Target, bacterial NADH-quinone oxidoreductase subunit E: MLDQTYYDKADEIIASHGAEQASLIPIIQDIQTEYRYLPPELLSYVAGKLGINEAKAYSVATFYENFSFEPKGKYIIKVCDGTACHVRKSIPILERLYSELGLSSEKATTDDMLFTLETVSCLGACGLAPVLTVNDKVYPAMTPDAAAELIRELRGA

Starting design, a 72-residue minibinder: GPDEADKYWMMELFKYTKALVRRAKKNGASAKSIRRLARRKMRRMKKIFSNEKMLRLLSRALARFVRKVIAQ

The two are predicted to dock like this:
């Protein structure tokens, strides 16, 4: 259950855009900017305030690939593990990041909510492989040691 | 009204889809992958909205846009 301050902030965001059905998308974009995910409770709340059928609101929201309905860390790291180009070079990087962050395929986010590590089938940057992204910033020509150094720099930042 | 909101959402989702196509091209996705992405997104729009005339117009516009992007 969400704390009341979430709903107070949602009301503020709704007021800033107007409580019209057409405002749904900019409202939920601002909610995700505020919390770095889109709480399902807030999506339902906004749908109610705007008079939108909940199922339709979810269908519109899920159309966007960048909405997350679960909390994620401050830094979202994505590593390619698909077959598209250079998966053999990416596996050691992924393994080093798992070890450095204490994560696994079953635990994607550090306990301090600083990092989330995700695998994707293709980052669309095959010519720069092996690559990872941090919050959509591309880091080309990665190695396990460079990835570990990047993590330590982000922790100190 | 609901019809106006639907038209607005359809245009916004269409703009978003074009942005995805441009990003996929910039990131080196194949022509086949770009076409598949566009078709998947158009199918999703057809499930959400019932305005068949506007859906047909947007589908044709998306196909033309995709061909232009692939050719760049």

The site is a largely helical patch of the target. The binder's first helix sets Trp9 among target Gln21, Leu24, Ile25, Ile52, Lys56 and Val60, and lays Leu13 and Tyr16 against target Phe63 and Tyr64. Its second helix brings Lys41, Arg44, Met45 and Ile48 to the target stretch from Ser59 to Phe63. Nothing here is measured: every structure and every outcome is computed. Each variant is built on the incumbent, the best design so far, and compared with it.

Where asparagine stands in place of Tyr16 and serine in place of Asn27, the binder's predicted affinity slips. Tyr16 lies against target Phe63 and Tyr64 and hydrogen-bonds to the backbone of Glu65, whereas the shorter asparagine keeps only Tyr64. Ser27 adds a hydrogen bond to the backbone of target Gly124, which probably cannot make up for the lost ring.

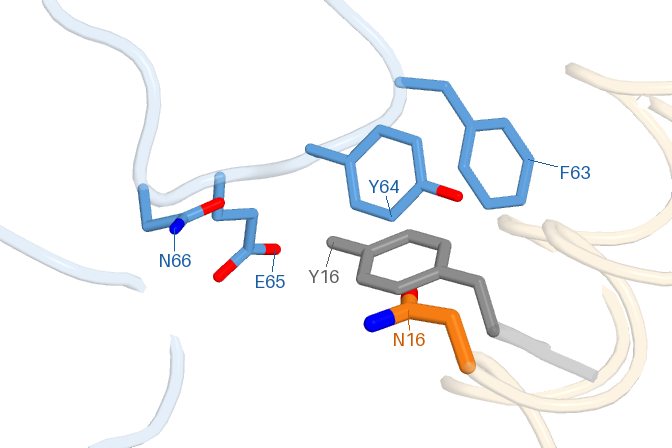
Asparagine in place of Tyr16 near target Phe63, Tyr64 and Glu65, with the old side chain gray, the new one orange and target residues blue. The close-ups each come from a single predicted structure, whose polar contacts are dashed; the description keeps to bonds found in a majority of the models.

The model suggests that asparagine in place of Leu13, with arginine in place of Lys68, leaves affinity lower than before. Position 68 has no lasting contact with the target in either form. Asn13 still meets target Phe63, but trades leucine's nonpolar contact with Tyr64 for a hydrogen bond. A small amide may cover these aromatic rings too poorly.

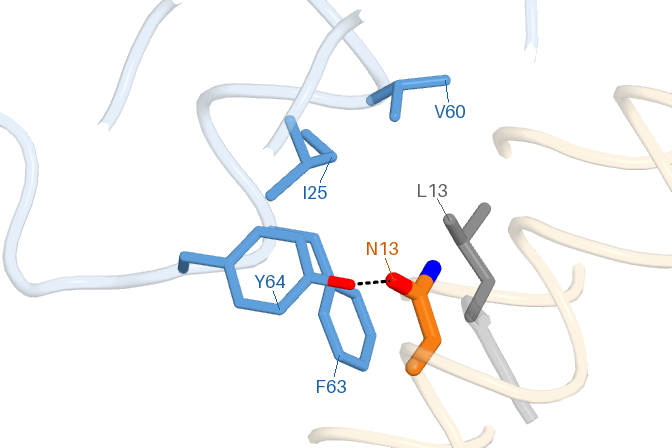
Asparagine in place of Leu13, with target Val60, Phe63 and Tyr64.

Aspartate in place of Trp9 with alanine in place of Leu13: probably a much worse binder. The prediction cannot place this variant reliably, so there are no new contacts to read. The pair removes an indole that fills a mostly nonpolar hollow and hydrogen-bonds to the backbone of target Gln21, along with the leucine beside Phe63 and Tyr64. Either loss could be serious.

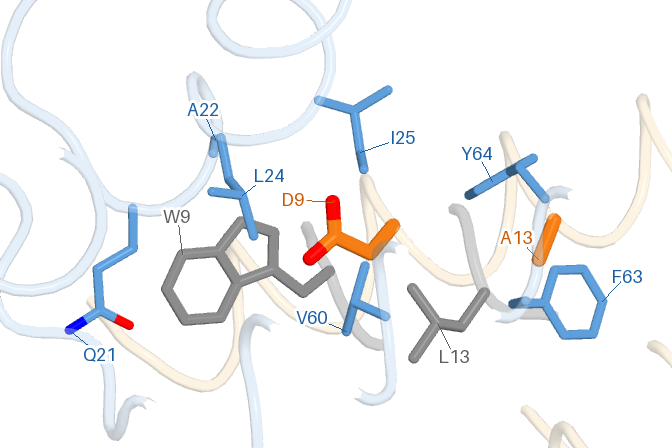
Aspartate in place of Trp9 and alanine in place of Leu13, with target Gln21, Leu24, Ile25, Phe63 and Tyr64.

With glutamate in place of Asp6 and phenylalanine in place of Ile48, we'd expect binding on par with the incumbent's. The salt bridge to target Lys56 fades to a glancing contact. Phe48 keeps target Ser59, gives up Val60 and gains a backbone hydrogen bond with Lys56. Either these changes offset one another or neither matters much, and the starting design stays.

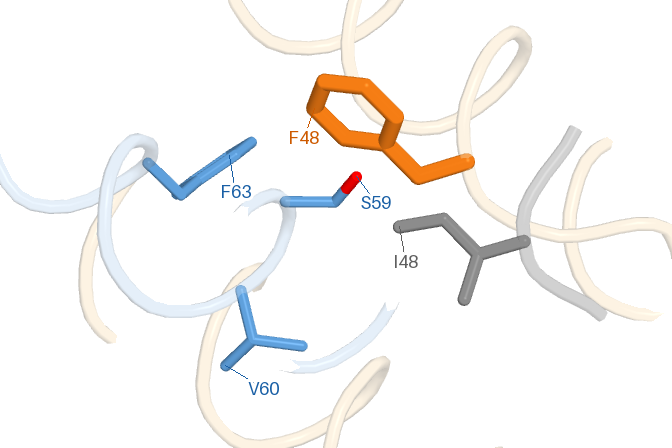
Phenylalanine in place of Ile48, with target Ser59, Val60 and Phe63.

Against the incumbent, the variant with serine in place of Pro2 and tryptophan in place of Phe49 loses on predicted affinity. Position 2 only grazes target Gln21 in either form. In the loop after the second helix, Phe49 rests on target Lys56, while Trp49 meets Val60. The larger ring may fit awkwardly, though the contacts give no clear cause.

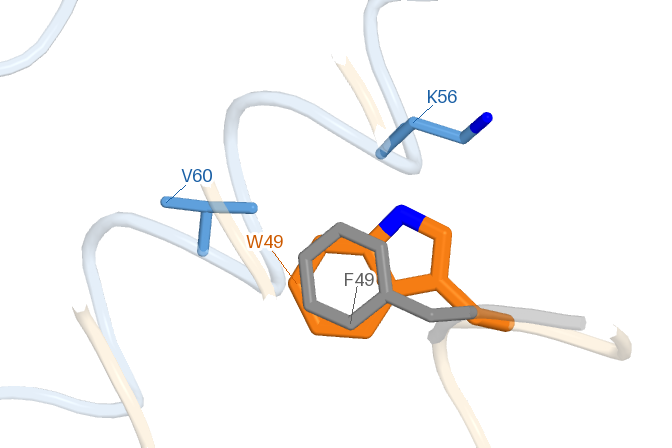
Tryptophan in place of Phe49, with target Lys56 and Val60.

With isoleucine in place of Leu13 and tyrosine in place of Asn27, modelled affinity falls. Ile13 keeps target Phe63 and Tyr64, and Tyr27 reaches new partners in target Leu128 and Val138. Binder Lys41, however, loses its hydrogen bond to the Phe63 backbone. Isoleucine branches close to the main chain and may seat the helix differently, or the new tyrosine may displace it.

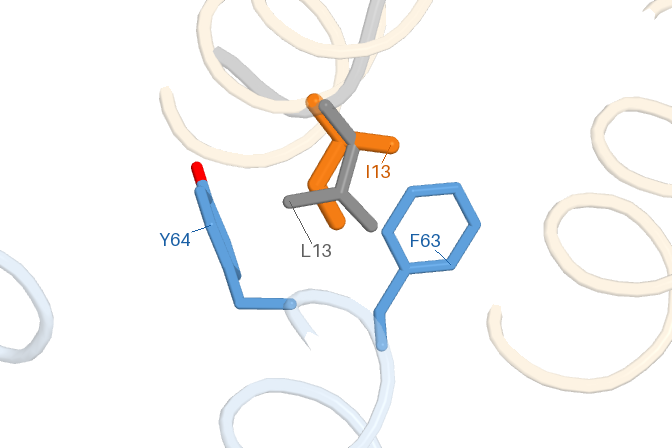
Isoleucine in place of Leu13 beside target Phe63 and Tyr64, with the old binder laid onto the new pose.

The model suggests that threonine in place of Ile48, with valine in place of Phe49, leaves affinity about where it was. Thr48 keeps target Ser59 and Val60, while Val49 lets go of Lys56 and finds no regular partner. Binder Glu12 and Asn27 pick up target Ile25 and Ala125, respectively. This corner appears to tolerate smaller side chains, but the incumbent is unchanged.

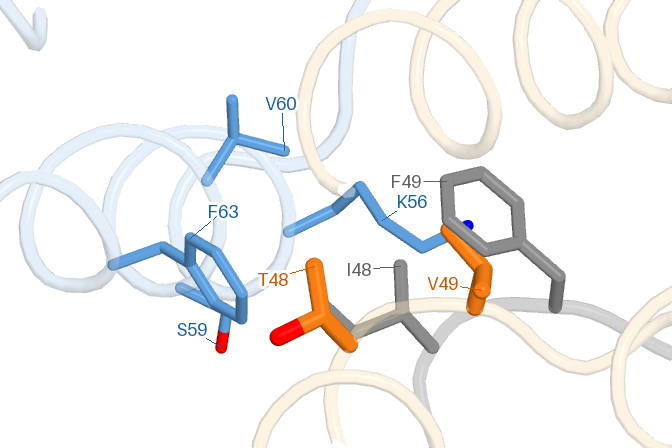
Threonine in place of Ile48 and valine in place of Phe49, with target Lys56, Ser59 and Val60.

Glutamate in place of Tyr8 with lysine in place of Leu13: likely a far weaker binder. No dependable arrangement of the complex emerges. Tyr8 had covered target Ala22, and Leu13 had met Phe63 and Tyr64. Both replacements bring charge to largely nonpolar surfaces, where shedding water is costly, and that plausibly accounts for the drop.

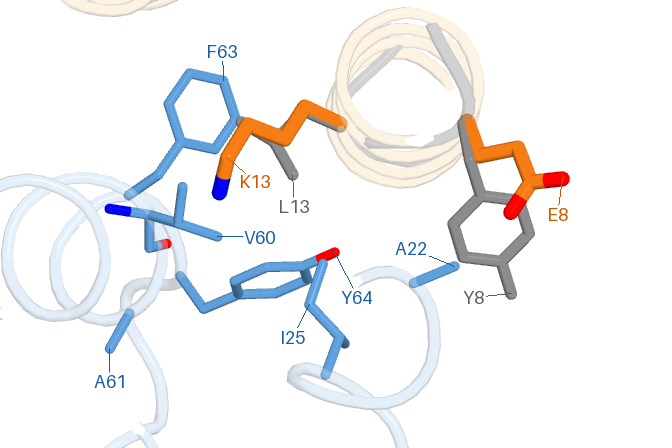
Lysine in place of Leu13 and glutamate in place of Tyr8, laid onto the earlier design's pose, with target Ala22, Phe63 and Tyr64.

For alanine in place of Leu20 and valine in place of Ile48, we'd expect binding much weaker than the incumbent's. The contacts hardly explain it: Val48 keeps target Ser59 and swaps Val60 for Lys56, and position 20 has no stable partner on the target. Since position 48 has already accepted phenylalanine and threonine, suspicion falls on the loss of Leu20, which may support the binder's own fold.

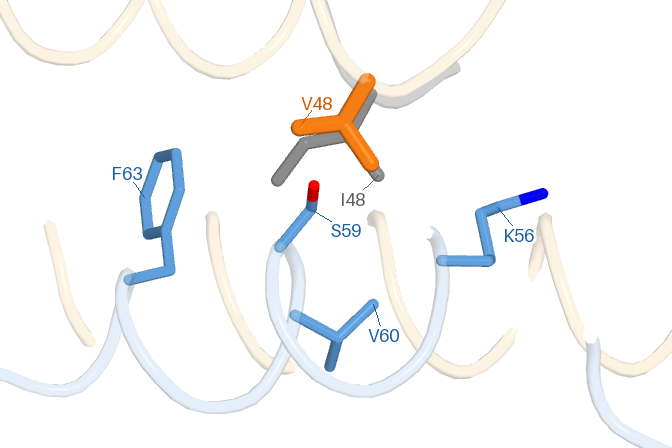
Valine in place of Ile48, with target Lys56, Ser59 and Val60.

The variant with lysine in place of Arg44 and tyrosine in place of Phe49 roughly ties the incumbent on predicted affinity. Arg44 hydrogen-bonds to target Thr62 and the Ser59 backbone; Lys44 bonds to the Thr62 backbone and stays against Phe63. Tyr49 leaves target Lys56 and just brushes Val60. Binder Ala5 and Trp9 lose some contact, while Tyr16 gains a bond to the target Tyr64 backbone. Lysine seems an adequate stand-in, but neither replacement is kept.

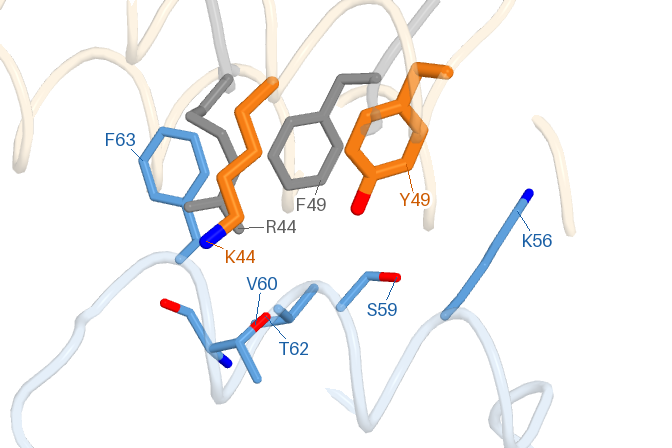
Lysine in place of Arg44 and tyrosine in place of Phe49, with target Lys56, Ser59, Val60, Thr62 and Phe63.

Where phenylalanine stands in place of Tyr8 and arginine in place of Lys41, computed affinity is essentially preserved. Phe8 still covers target Ala22, so the hydroxyl looks dispensable. Arg41 keeps lysine's contacts with target Phe63 and adds a salt bridge to Glu65. The pose shifts, though, and binder Trp9 loses target Ile52 and Lys56, perhaps cancelling any gain. The incumbent stands.

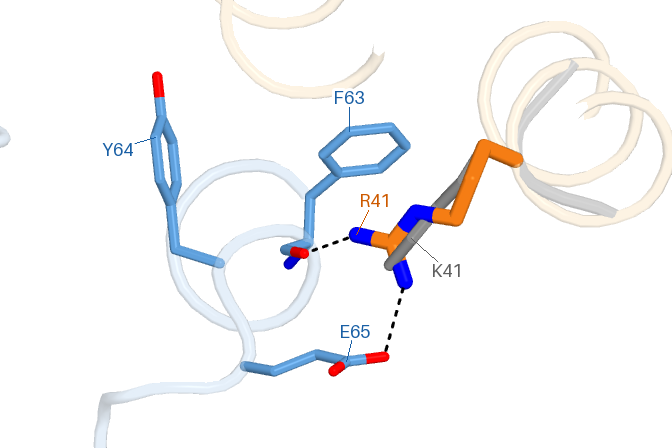
Arginine in place of Lys41 near target Phe63 and Glu65, with the old binder laid onto the new pose.

The model suggests that histidine in place of both Glu12 and Leu13 leaves affinity higher than before. Glu12 only skims target Ile25 and Tyr64, but His12 settles against both and hydrogen-bonds to Tyr64. His13 keeps target Phe63 and Tyr64, adds Val60 and hydrogen-bonds to its backbone. An imidazole offers a flat face as well as polar nitrogens, which may suit an aromatic patch bordered by accessible backbone. The pair shares the credit and is carried forward as the new incumbent.

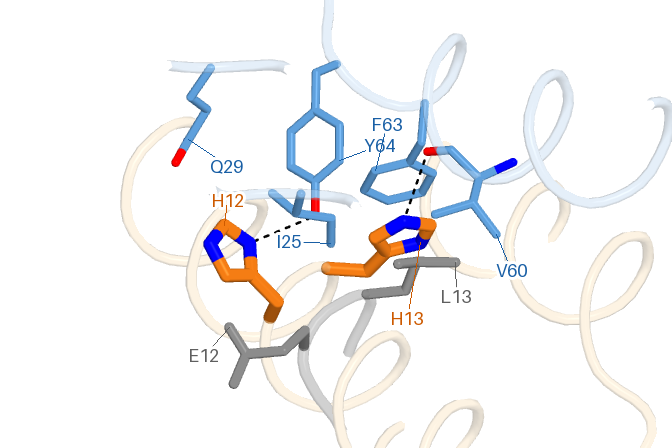
Histidines in place of Leu13 and Glu12, with target Ile25, Val60, Phe63 and Tyr64.

Phenylalanine in place of Tyr8 with glutamate in place of Leu20: probably a much poorer binder. Phe8 again covers target Ala22, as it did in an earlier neutral variant. Glu20 puts negative charge near target Glu65, and the salt bridge that binder Lys41 makes to Glu65 in this incumbent disappears. Repulsion may contribute, but the large drop in the Ala20 variant suggests that losing leucine is itself costly.

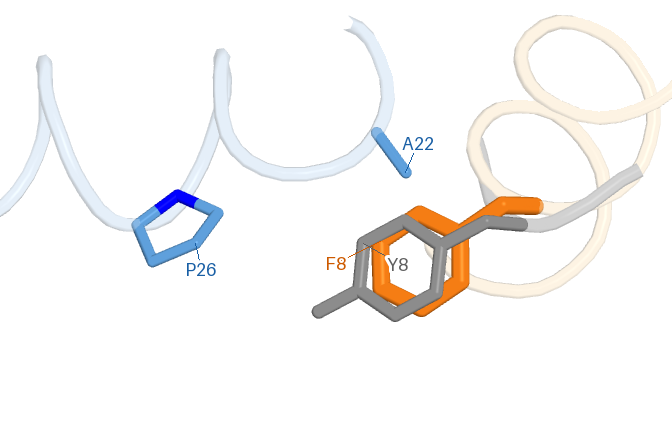
Phenylalanine in place of Tyr8, with target Ala22 and Pro26.

With tryptophan in place of Tyr16 and glutamate in place of Arg23, we'd expect binding far weaker than the incumbent's. Trp16 retains target Phe63 and Tyr64 but loses the hydrogen bond to the Glu65 backbone, which Asn16 also lacked. Tyrosine's combination of ring and hydroxyl may be what fits here. Position 23 holds no consistent target contact, although its charge reversal could disturb the binder or repel acidic target residues.

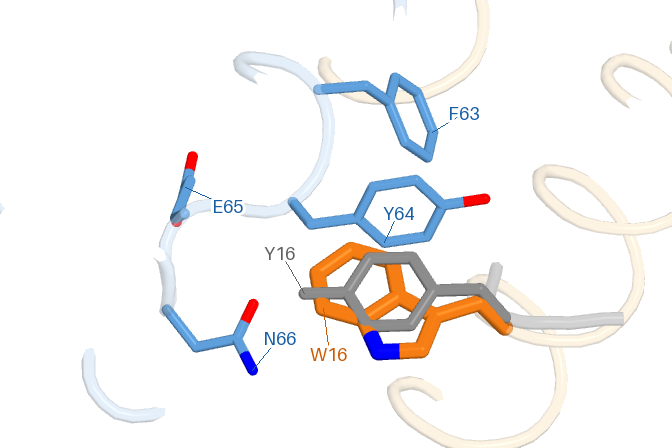
Tryptophan in place of Tyr16, with target Phe63, Tyr64 and Glu65.

Against the incumbent, the variant with leucine in place of His13 and tyrosine in place of Lys41 loses on predicted affinity. Leu13 keeps target Phe63 and Tyr64 but gives up Val60 and the bond to its backbone. Tyr41 still leans on target Phe63, without the backbone hydrogen bond, and replaces the Glu65 salt bridge with a hydrogen bond. Binder Arg44 switches its bond from target Thr62 to the Phe63 backbone. Either replacement could be responsible.

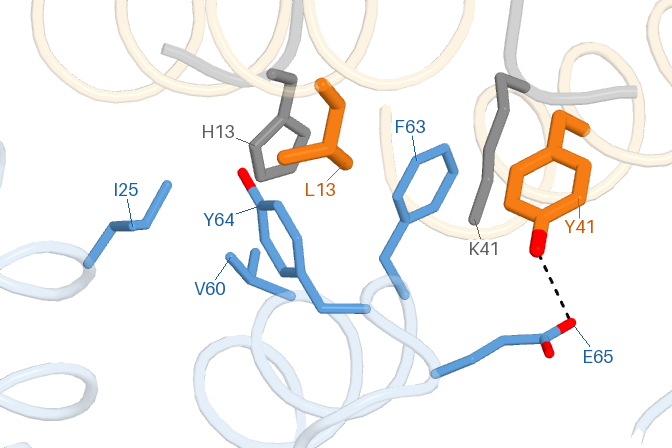
Leucine in place of His13 and tyrosine in place of Lys41, with target Val60, Phe63, Tyr64 and Glu65.

Where valine stands in place of Tyr8 and tyrosine in place of Phe49, predicted affinity climbs. Val8 maintains the contact with target Ala22, so a ring seems unnecessary there. Tyr49 keeps target Lys56 and releases Val60. Binder Lys41 lies closer against target Glu65, while His12 loses target Tyr64 altogether. These contacts do not readily explain the gain, and Tyr49 appeared earlier in a neutral pair. Both replacements pass into the new incumbent.

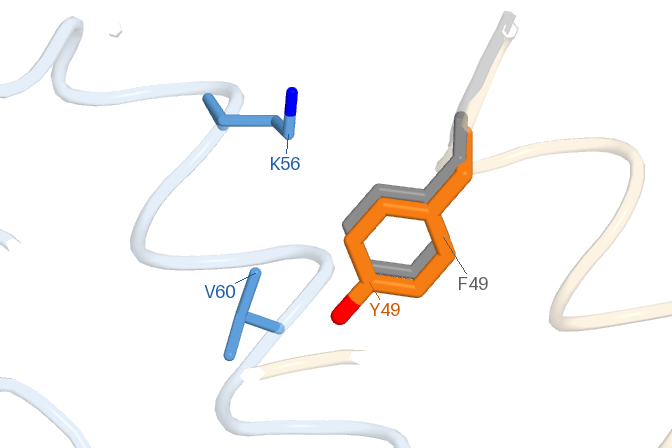
Tyrosine in place of Phe49, with target Lys56 and Val60.

The model suggests that leucine in place of His13, with valine in place of Met45, leaves affinity much lower than before. Leu13 again forfeits target Val60 and its backbone bond. Val45 still touches target Phe63, but binder Arg40 loses a salt bridge to Glu65, and Lys41 and Ile48 lose contact with target Glu65 and Lys56, respectively. His12 regains target Tyr64, apparently to little effect. The short, branched valine may seat the second helix poorly, compounding the loss of histidine.

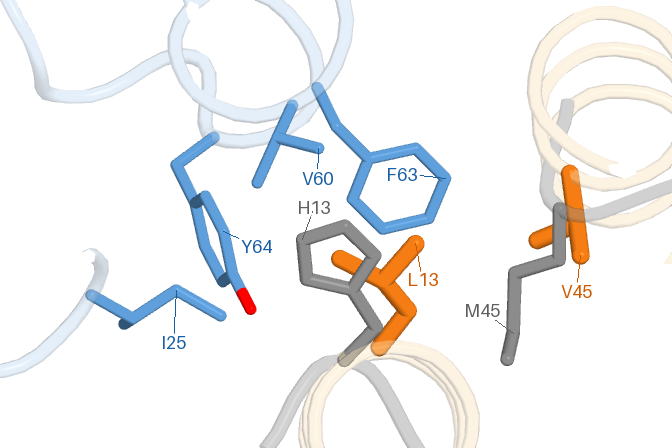
Leucine in place of His13 and valine in place of Met45, with target Ile25, Val60, Phe63 and Tyr64.

The best design overall carries Val8, His12, His13 and Tyr49. Its interface is modelled with confidence, and it is predicted to bind far better than the starting design.

Final design: GPDEADKVWMMHHFKYTKALVRRAKKNGASAKSIRRLARRKMRRMKKIYSNEKMLRLLSRALARFVRKVIAQ

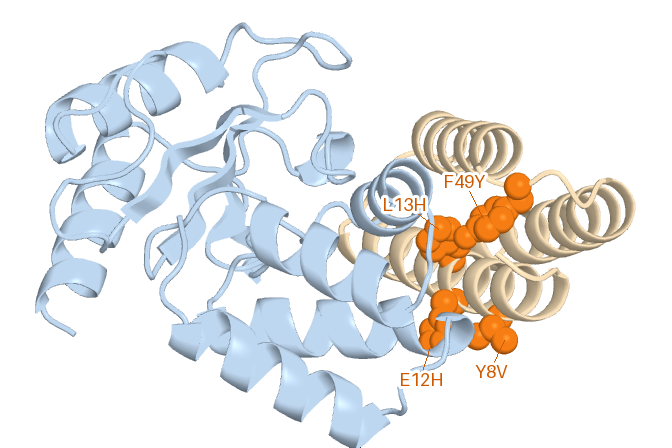
The whole final complex, with the target pale blue, the binder pale orange and side chains that differ from the start shown as orange spheres.

For this target, the predictions favor a first helix that covers nonpolar surface while hydrogen-bonding to the target's backbone. Trp9 fills the hollow around target Leu24, Ile25 and Val60 and bonds to Gln21. His13 spans target Val60, Phe63 and Tyr64, with His12 alongside on Ile25, and Tyr16 links those aromatic rings to the Glu65 backbone. On the second helix, they favor long, positively charged side chains at 41 and 44, against target Phe63 and within reach of Glu65 and Thr62, with methionine at 45. A small nonpolar residue suffices at 8, and positions 48 and 49 accept some variety.

Because replacements come in pairs, the cautions are inferences. The predictions argue against stripping out Trp9, putting small or charged residues at 13, exchanging Tyr16, shortening Met45 or bringing negative charge close to target Glu65. They also favor keeping Leu20, even though it makes no lasting contact with the target.